The target is a MarR family transcriptional regulator from Hyphomicrobiales.

Target sequence: MADDELPRVDQQVCFALYSTLHAVNKVYAPLLEPLGLTYPQYLVMLVLWEADDITVKAIGERVYLDSGTLTPLLKRLEASGLLARARDPKDERQVRVSLTQKGGDMRASAKTIPGEIARAMGRSPEDLKAVRKELRRIRNALLGKREKPDKPPKAGSRLDPG

Starting binder sequence: MTPLARFQAQLEFFLRLDRRRLRRLEAERAAGGSGRTEQDIEFTEWMIRQLRQLIRRVRAMRRAEANGEDPAAIRYPDVVFP

All structures and outcomes here are computed predictions, unverified by measurement.

## Variant 1

Does the Q39Y variant bind more poorly than the starting binder?

Result: No, it is predicted to bind far more strongly, and becomes the current lead. In binder helix 2, Gln39 hydrogen-bonds to the backbone of target Ala29 and Leu37. With a shift in pose, tyrosine bonds to target Asn25 and the Ala29 backbone while resting against Leu32, Leu37 and Thr38. Its ring probably adds nonpolar contact without sacrificing hydrogen bonding.

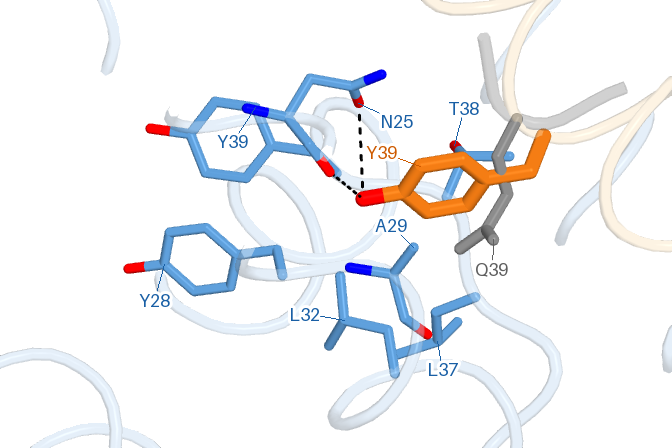
Q39Y near target Asn25, Ala29 and Leu32, with the old side chain gray, the new one orange and target residues blue. Throughout, dashed lines are the polar contacts of just the one model drawn; the discussion ignores those that don't recur across predictions.

## Variant 2

Would binding be better or worse after R21W+F43Q+P82S?

Result: Much worse, by prediction. In the lead, binder Arg21 in helix 1 hydrogen-bonds to target Tyr18 and His22, while binder Phe43 in helix 2 covers target Leu21, His22, Asn25 and Tyr39. The binder's terminal Pro82 has no consistent partner. The variant cannot be placed reliably; losing those bonds or that ring could explain it.

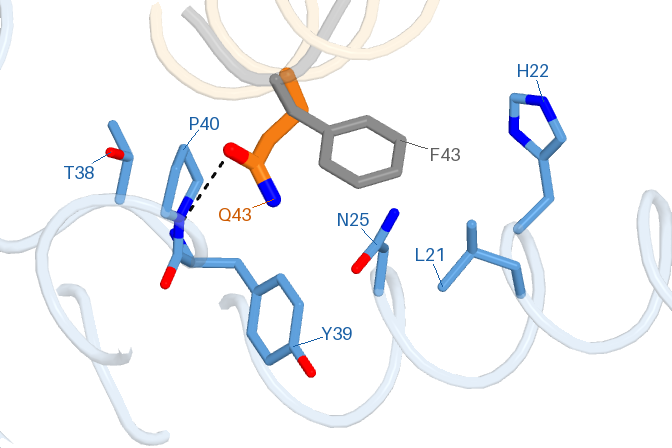
F43Q beside target Leu21, His22, Asn25 and Tyr39.

## Variant 3

Is E42S+Q53N worth pursuing for binding?

Result: No, predicted binding is far weaker. Along helix 2, binder Glu42 hydrogen-bonds to target Thr38 and Gln41, and binder Gln53 to target Asp66. The shorter replacements may fall short of these partners, but no dependable structure emerges, and neither mutation can be singled out.

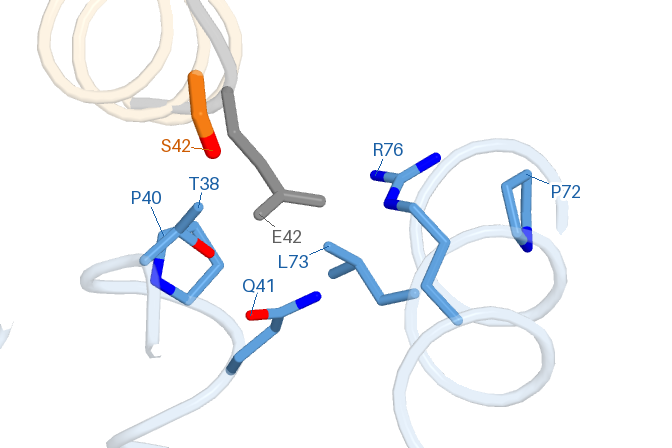
E42S with target Thr38, Gln41, Leu73 and Arg76.

## Variant 4

Where does Y39V land relative to the current lead?

Result: Far below it in predicted binding, with an uncertain pose. Valine lacks the hydroxyl and the reach that binder Tyr39 offers target Asn25, Ala29 and Leu32, which probably accounts for the drop.

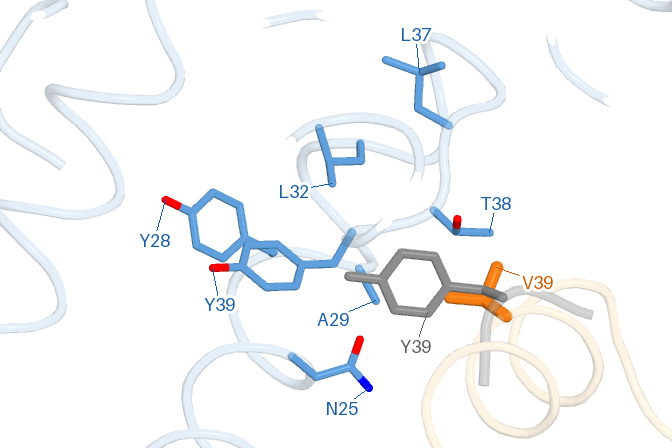
Y39V beside target Asn25, Ala29 and Leu32.

## Variant 5

Is E42Y a good or bad idea for binding?

Result: A bad idea; predicted binding drops sharply, and the binder's placement is unclear. A bulky, neutral ring may fit poorly where binder Glu42 lies against target Leu73 and hydrogen-bonds to target Thr38 and Gln41.

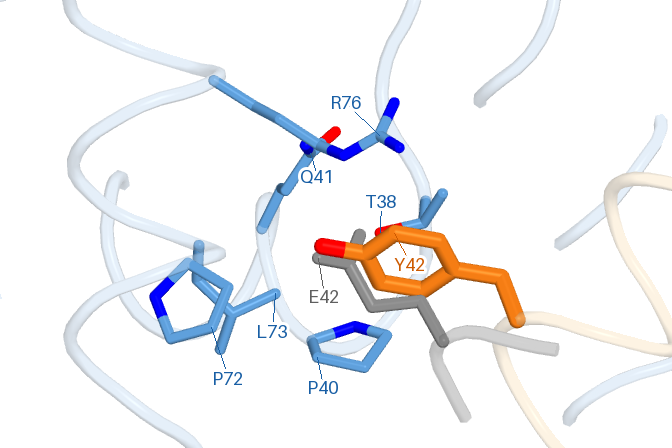
E42Y among target Thr38, Gln41, Leu73 and Arg76.

## Variant 6

How does R21K+R36Y+F43L change affinity?

Result: It is predicted to lower it greatly. Lysine may not reproduce binder Arg21's bonds to target Tyr18 and His22, and leucine lacks the broad face that binder Phe43 presents to target Leu21 and His22. Binder Arg36, which touches target Ala29 from helix 2, changes too. Without a trustworthy pose or separate mutations, the cause stays open.

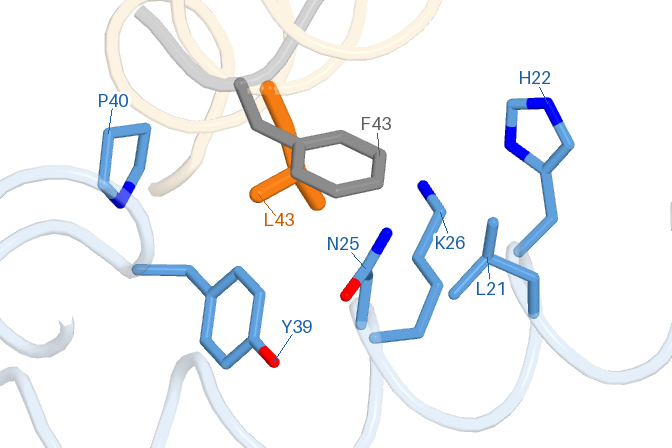
F43L near target Leu21, His22, Asn25 and Tyr39.

## Variant 7

Does M61R bind more poorly than the current lead?

Result: No, it is predicted to bind more strongly, and joins Q39Y in the lead. In helix 2, binder Met61 only grazes target Leu142. As the pose shifts, arginine hydrogen-bonds to that residue's backbone and contacts target Leu143. A long hydrogen-bond donor plausibly suits the end of this target helix, where backbone carbonyls tend to be exposed.

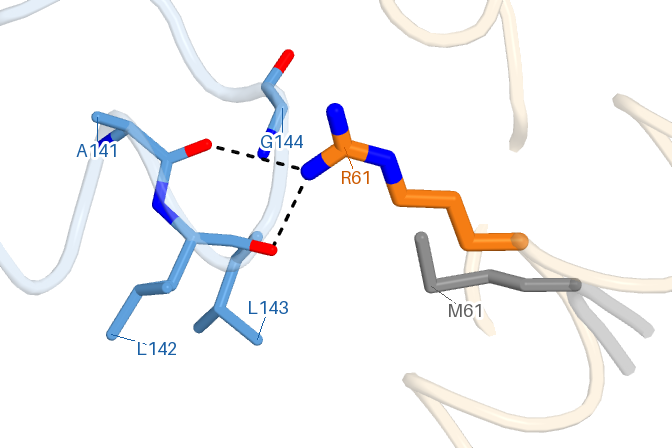
M61R beside target Leu142 and Leu143.

## Variant 8

Would the binder do better or worse after F7V+R61M?

Result: Worse, according to the prediction. In helix 1, binder Phe7 rests on target Cys14 and Leu142, whereas valine merely brushes Leu142. Binder Met61 gives up arginine's bond to the target backbone. That reversal undoes the previous gain and probably contributes; valine's share is unknown.

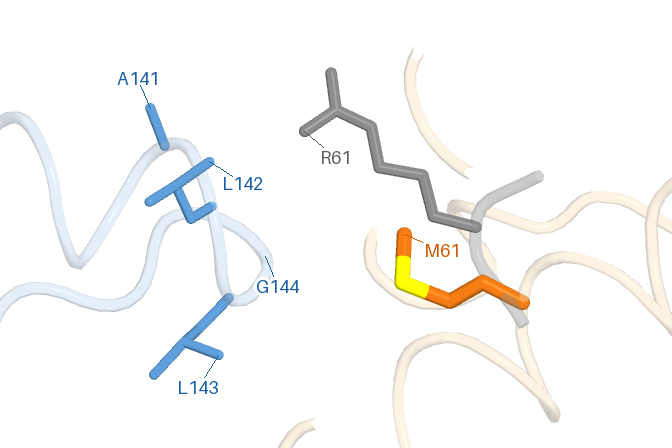
R61M beside target Leu142 and Leu143.

## Variant 9

Is L17Y worth pursuing?

Result: No, it is expected to bind worse. Both side chains contact target Tyr18 from binder helix 1. However, binder Arg21 loses its bonds to target Tyr18 and His22, and binder Met47 loses contact with that histidine. The larger ring may disturb its neighbors.

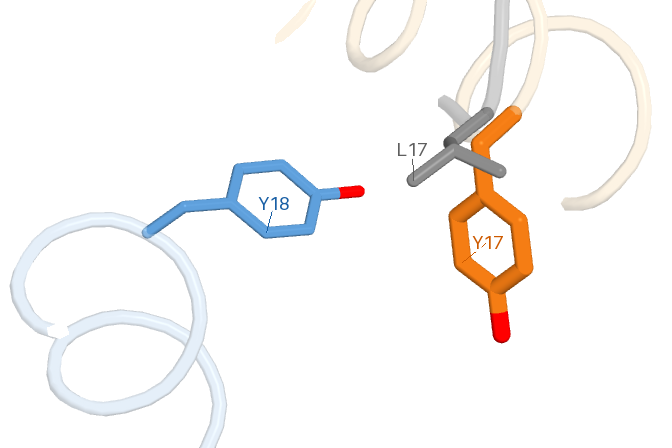
L17Y next to target Tyr18.

## Variant 10

Where does A72G stand against the current lead?

Result: About on par in predicted binding, so it is not kept. Binder Ala72, in a loop, scarcely reaches target Gly144, and glycine makes no lasting contact. The pose shifts and contacts elsewhere rearrange, but this methyl group seems to matter little.

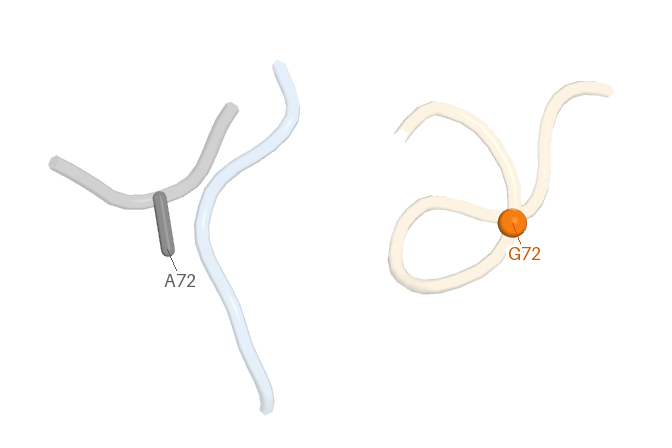
A72G, with the old binder overlaid on the new pose and no target residue close enough to draw.

## Variant 11

For binding, is Y39I a good idea or a bad one?

Result: A bad one; computed binding falls steeply. Isoleucine touches target Ala29, Glu33 and Thr38, but loses tyrosine's hydrogen bonds and its contact with target Leu32. As with valine, hydrophobicity alone appears insufficient.

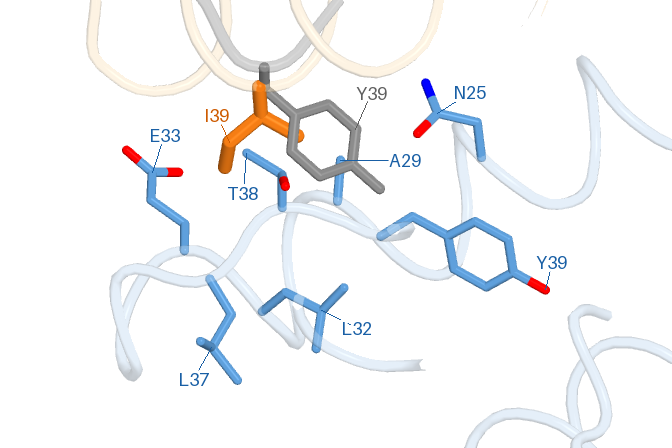
Y39I near target Ala29, Glu33 and Thr38.

## Variant 12

How does Y39Q change affinity?

Result: It lowers predicted affinity substantially. Glutamine bonds to the backbone of target Ala29 and Leu37 but leaves Asn25 and Leu32. The pose shifts, and binder Arg61 loses its bond to target Leu142. New bonds to target Leu143 and Lys145 apparently do not compensate.

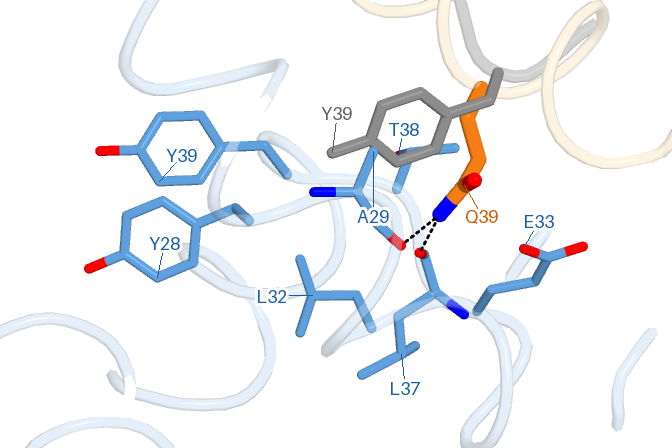
Y39Q with target Ala29, Glu33, Leu37 and Thr38.

## Variant 13

Is R49A+R57F a weaker binder than the current lead?

Result: No, it is predicted to be stronger, and both helix 2 mutations are carried forward. Binder Arg57 sits near the similarly charged target Lys145; phenylalanine removes that charge and lies against target Leu143. Binder Ala49 keeps arginine's contact with target Thr69. Less repulsion and more nonpolar contact could explain the gain, though the pose also shifts and neither mutation is tested alone.

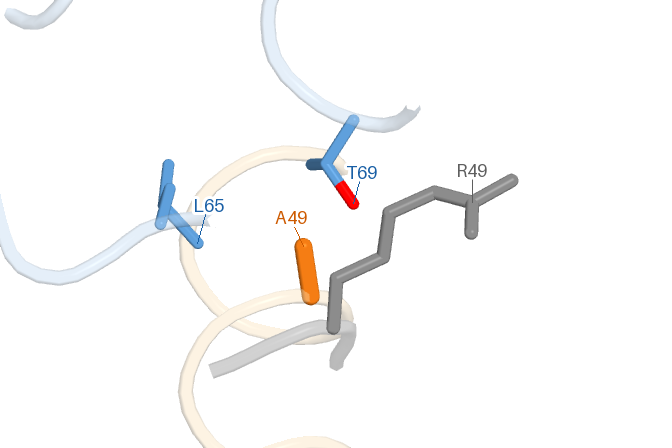
R49A near target Leu65 and Thr69.

## Variant 14

Would binding be better or worse with Y39R+A49L?

Result: Far worse, as modelled. Binder Arg39 forms a salt bridge with target Glu33 but abandons target Asn25, Ala29 and Leu32, and binder Asp40 loses its bond to target Asn25. Binder Leu49 still touches target Thr69. Earlier variants make the missing tyrosine the likelier cause, although leucine may contribute.

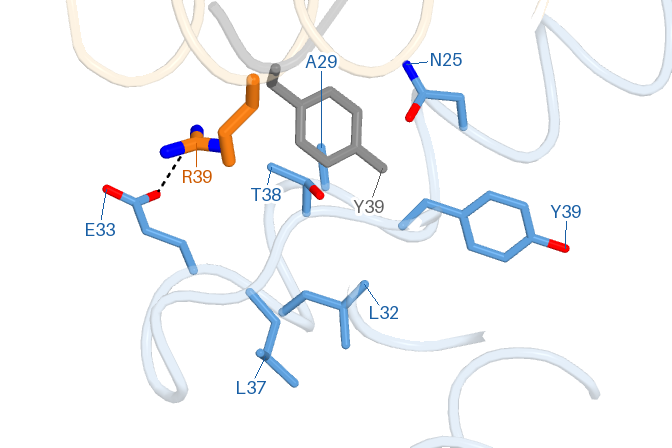
Y39R near target Asn25, Glu33 and Thr38.

## Variant 15

Is Y39Q worth pursuing in the lead that now carries R49A+R57F?

Result: No, predicted binding is weaker. Glutamine again bonds to the target backbone but misses target Asn25 and Leu32. The penalty is smaller than in variant 12, perhaps because the rest of the interface holds this time.

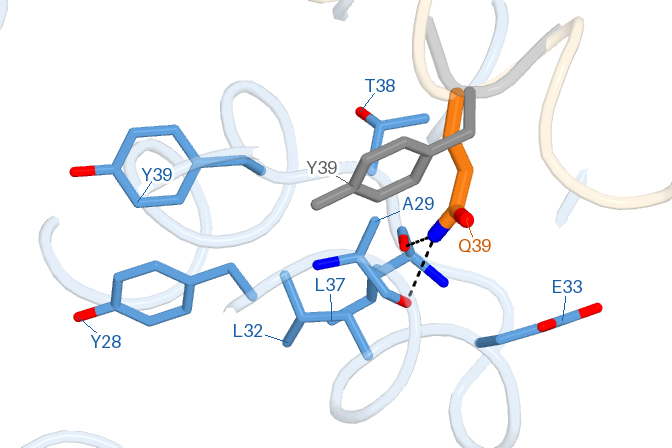
Y39Q beside target Ala29, Leu32, Leu37 and Thr38.

## Variant 16

Where does W46M+Q50L+P77W land relative to the current lead?

Result: Above it in predicted binding, and all three are kept. In helix 2, binder Met46 retains tryptophan's contacts with target Pro40 and Leu65 and adds target Tyr39, but gives up the others. Binder Leu50 trades a bond to the target Val63 backbone for contact with target Tyr64, staying against Leu65. In helix 3, binder Trp77 reaches target Glu61 and Tyr64, where proline had no stable contact. Covering target Tyr64 may outweigh the losses, but the credit cannot be divided.

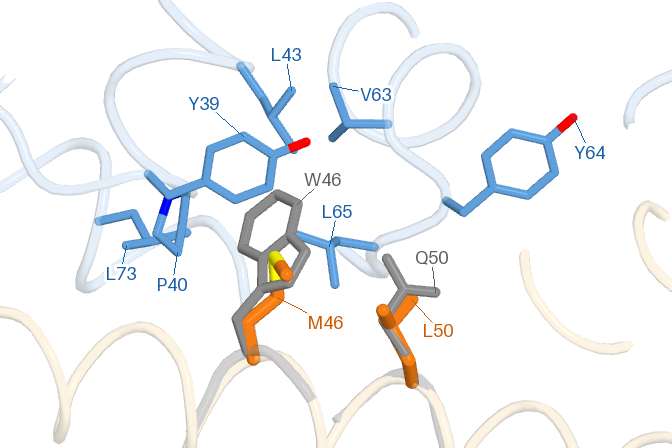
W46M+Q50L among target Tyr39, Pro40, Tyr64 and Leu65.

## What the target wants

The best design is variant 16, carrying Q39Y+W46M+R49A+Q50L+R57F+M61R+P77W. It has a confidently modelled interface and is predicted to bind far better than the start.

Final sequence: MTPLARFQAQLEFFLRLDRRRLRRLEAERAAGGSGRTEYDIEFTEMMIALLRQLIRFVRARRRAEANGEDPAAIRYWDVVFP

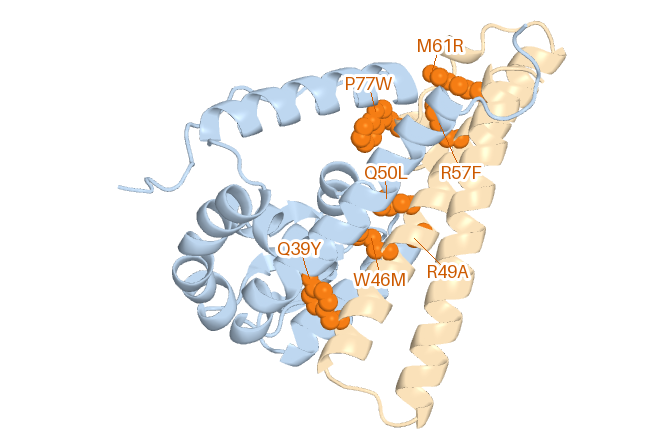
The final complex, with the target pale blue, the binder pale orange and side chains that differ from the start as orange spheres.

The predictions most clearly favor tyrosine at binder position 39, combining ring packing with hydrogen bonds around target Asn25 and Ala29. They also favor binder Glu42 facing target Thr38, Gln41 and Arg76, and binder Arg61 donating a bond to the target Leu142 backbone.

Grouped mutations give less direct support for keeping binder Arg21 as a hydrogen-bond donor and Phe43 as an aromatic face near target His22. The same caution applies to nonpolar binder Leu50 and Trp77 around target Tyr64, and binder Phe57 against target Leu143.

In the binder, the predictions disfavor valine, isoleucine, glutamine and probably arginine at position 39, tyrosine at 17 or 42, and possibly a positive charge at 57, close to target Lys145.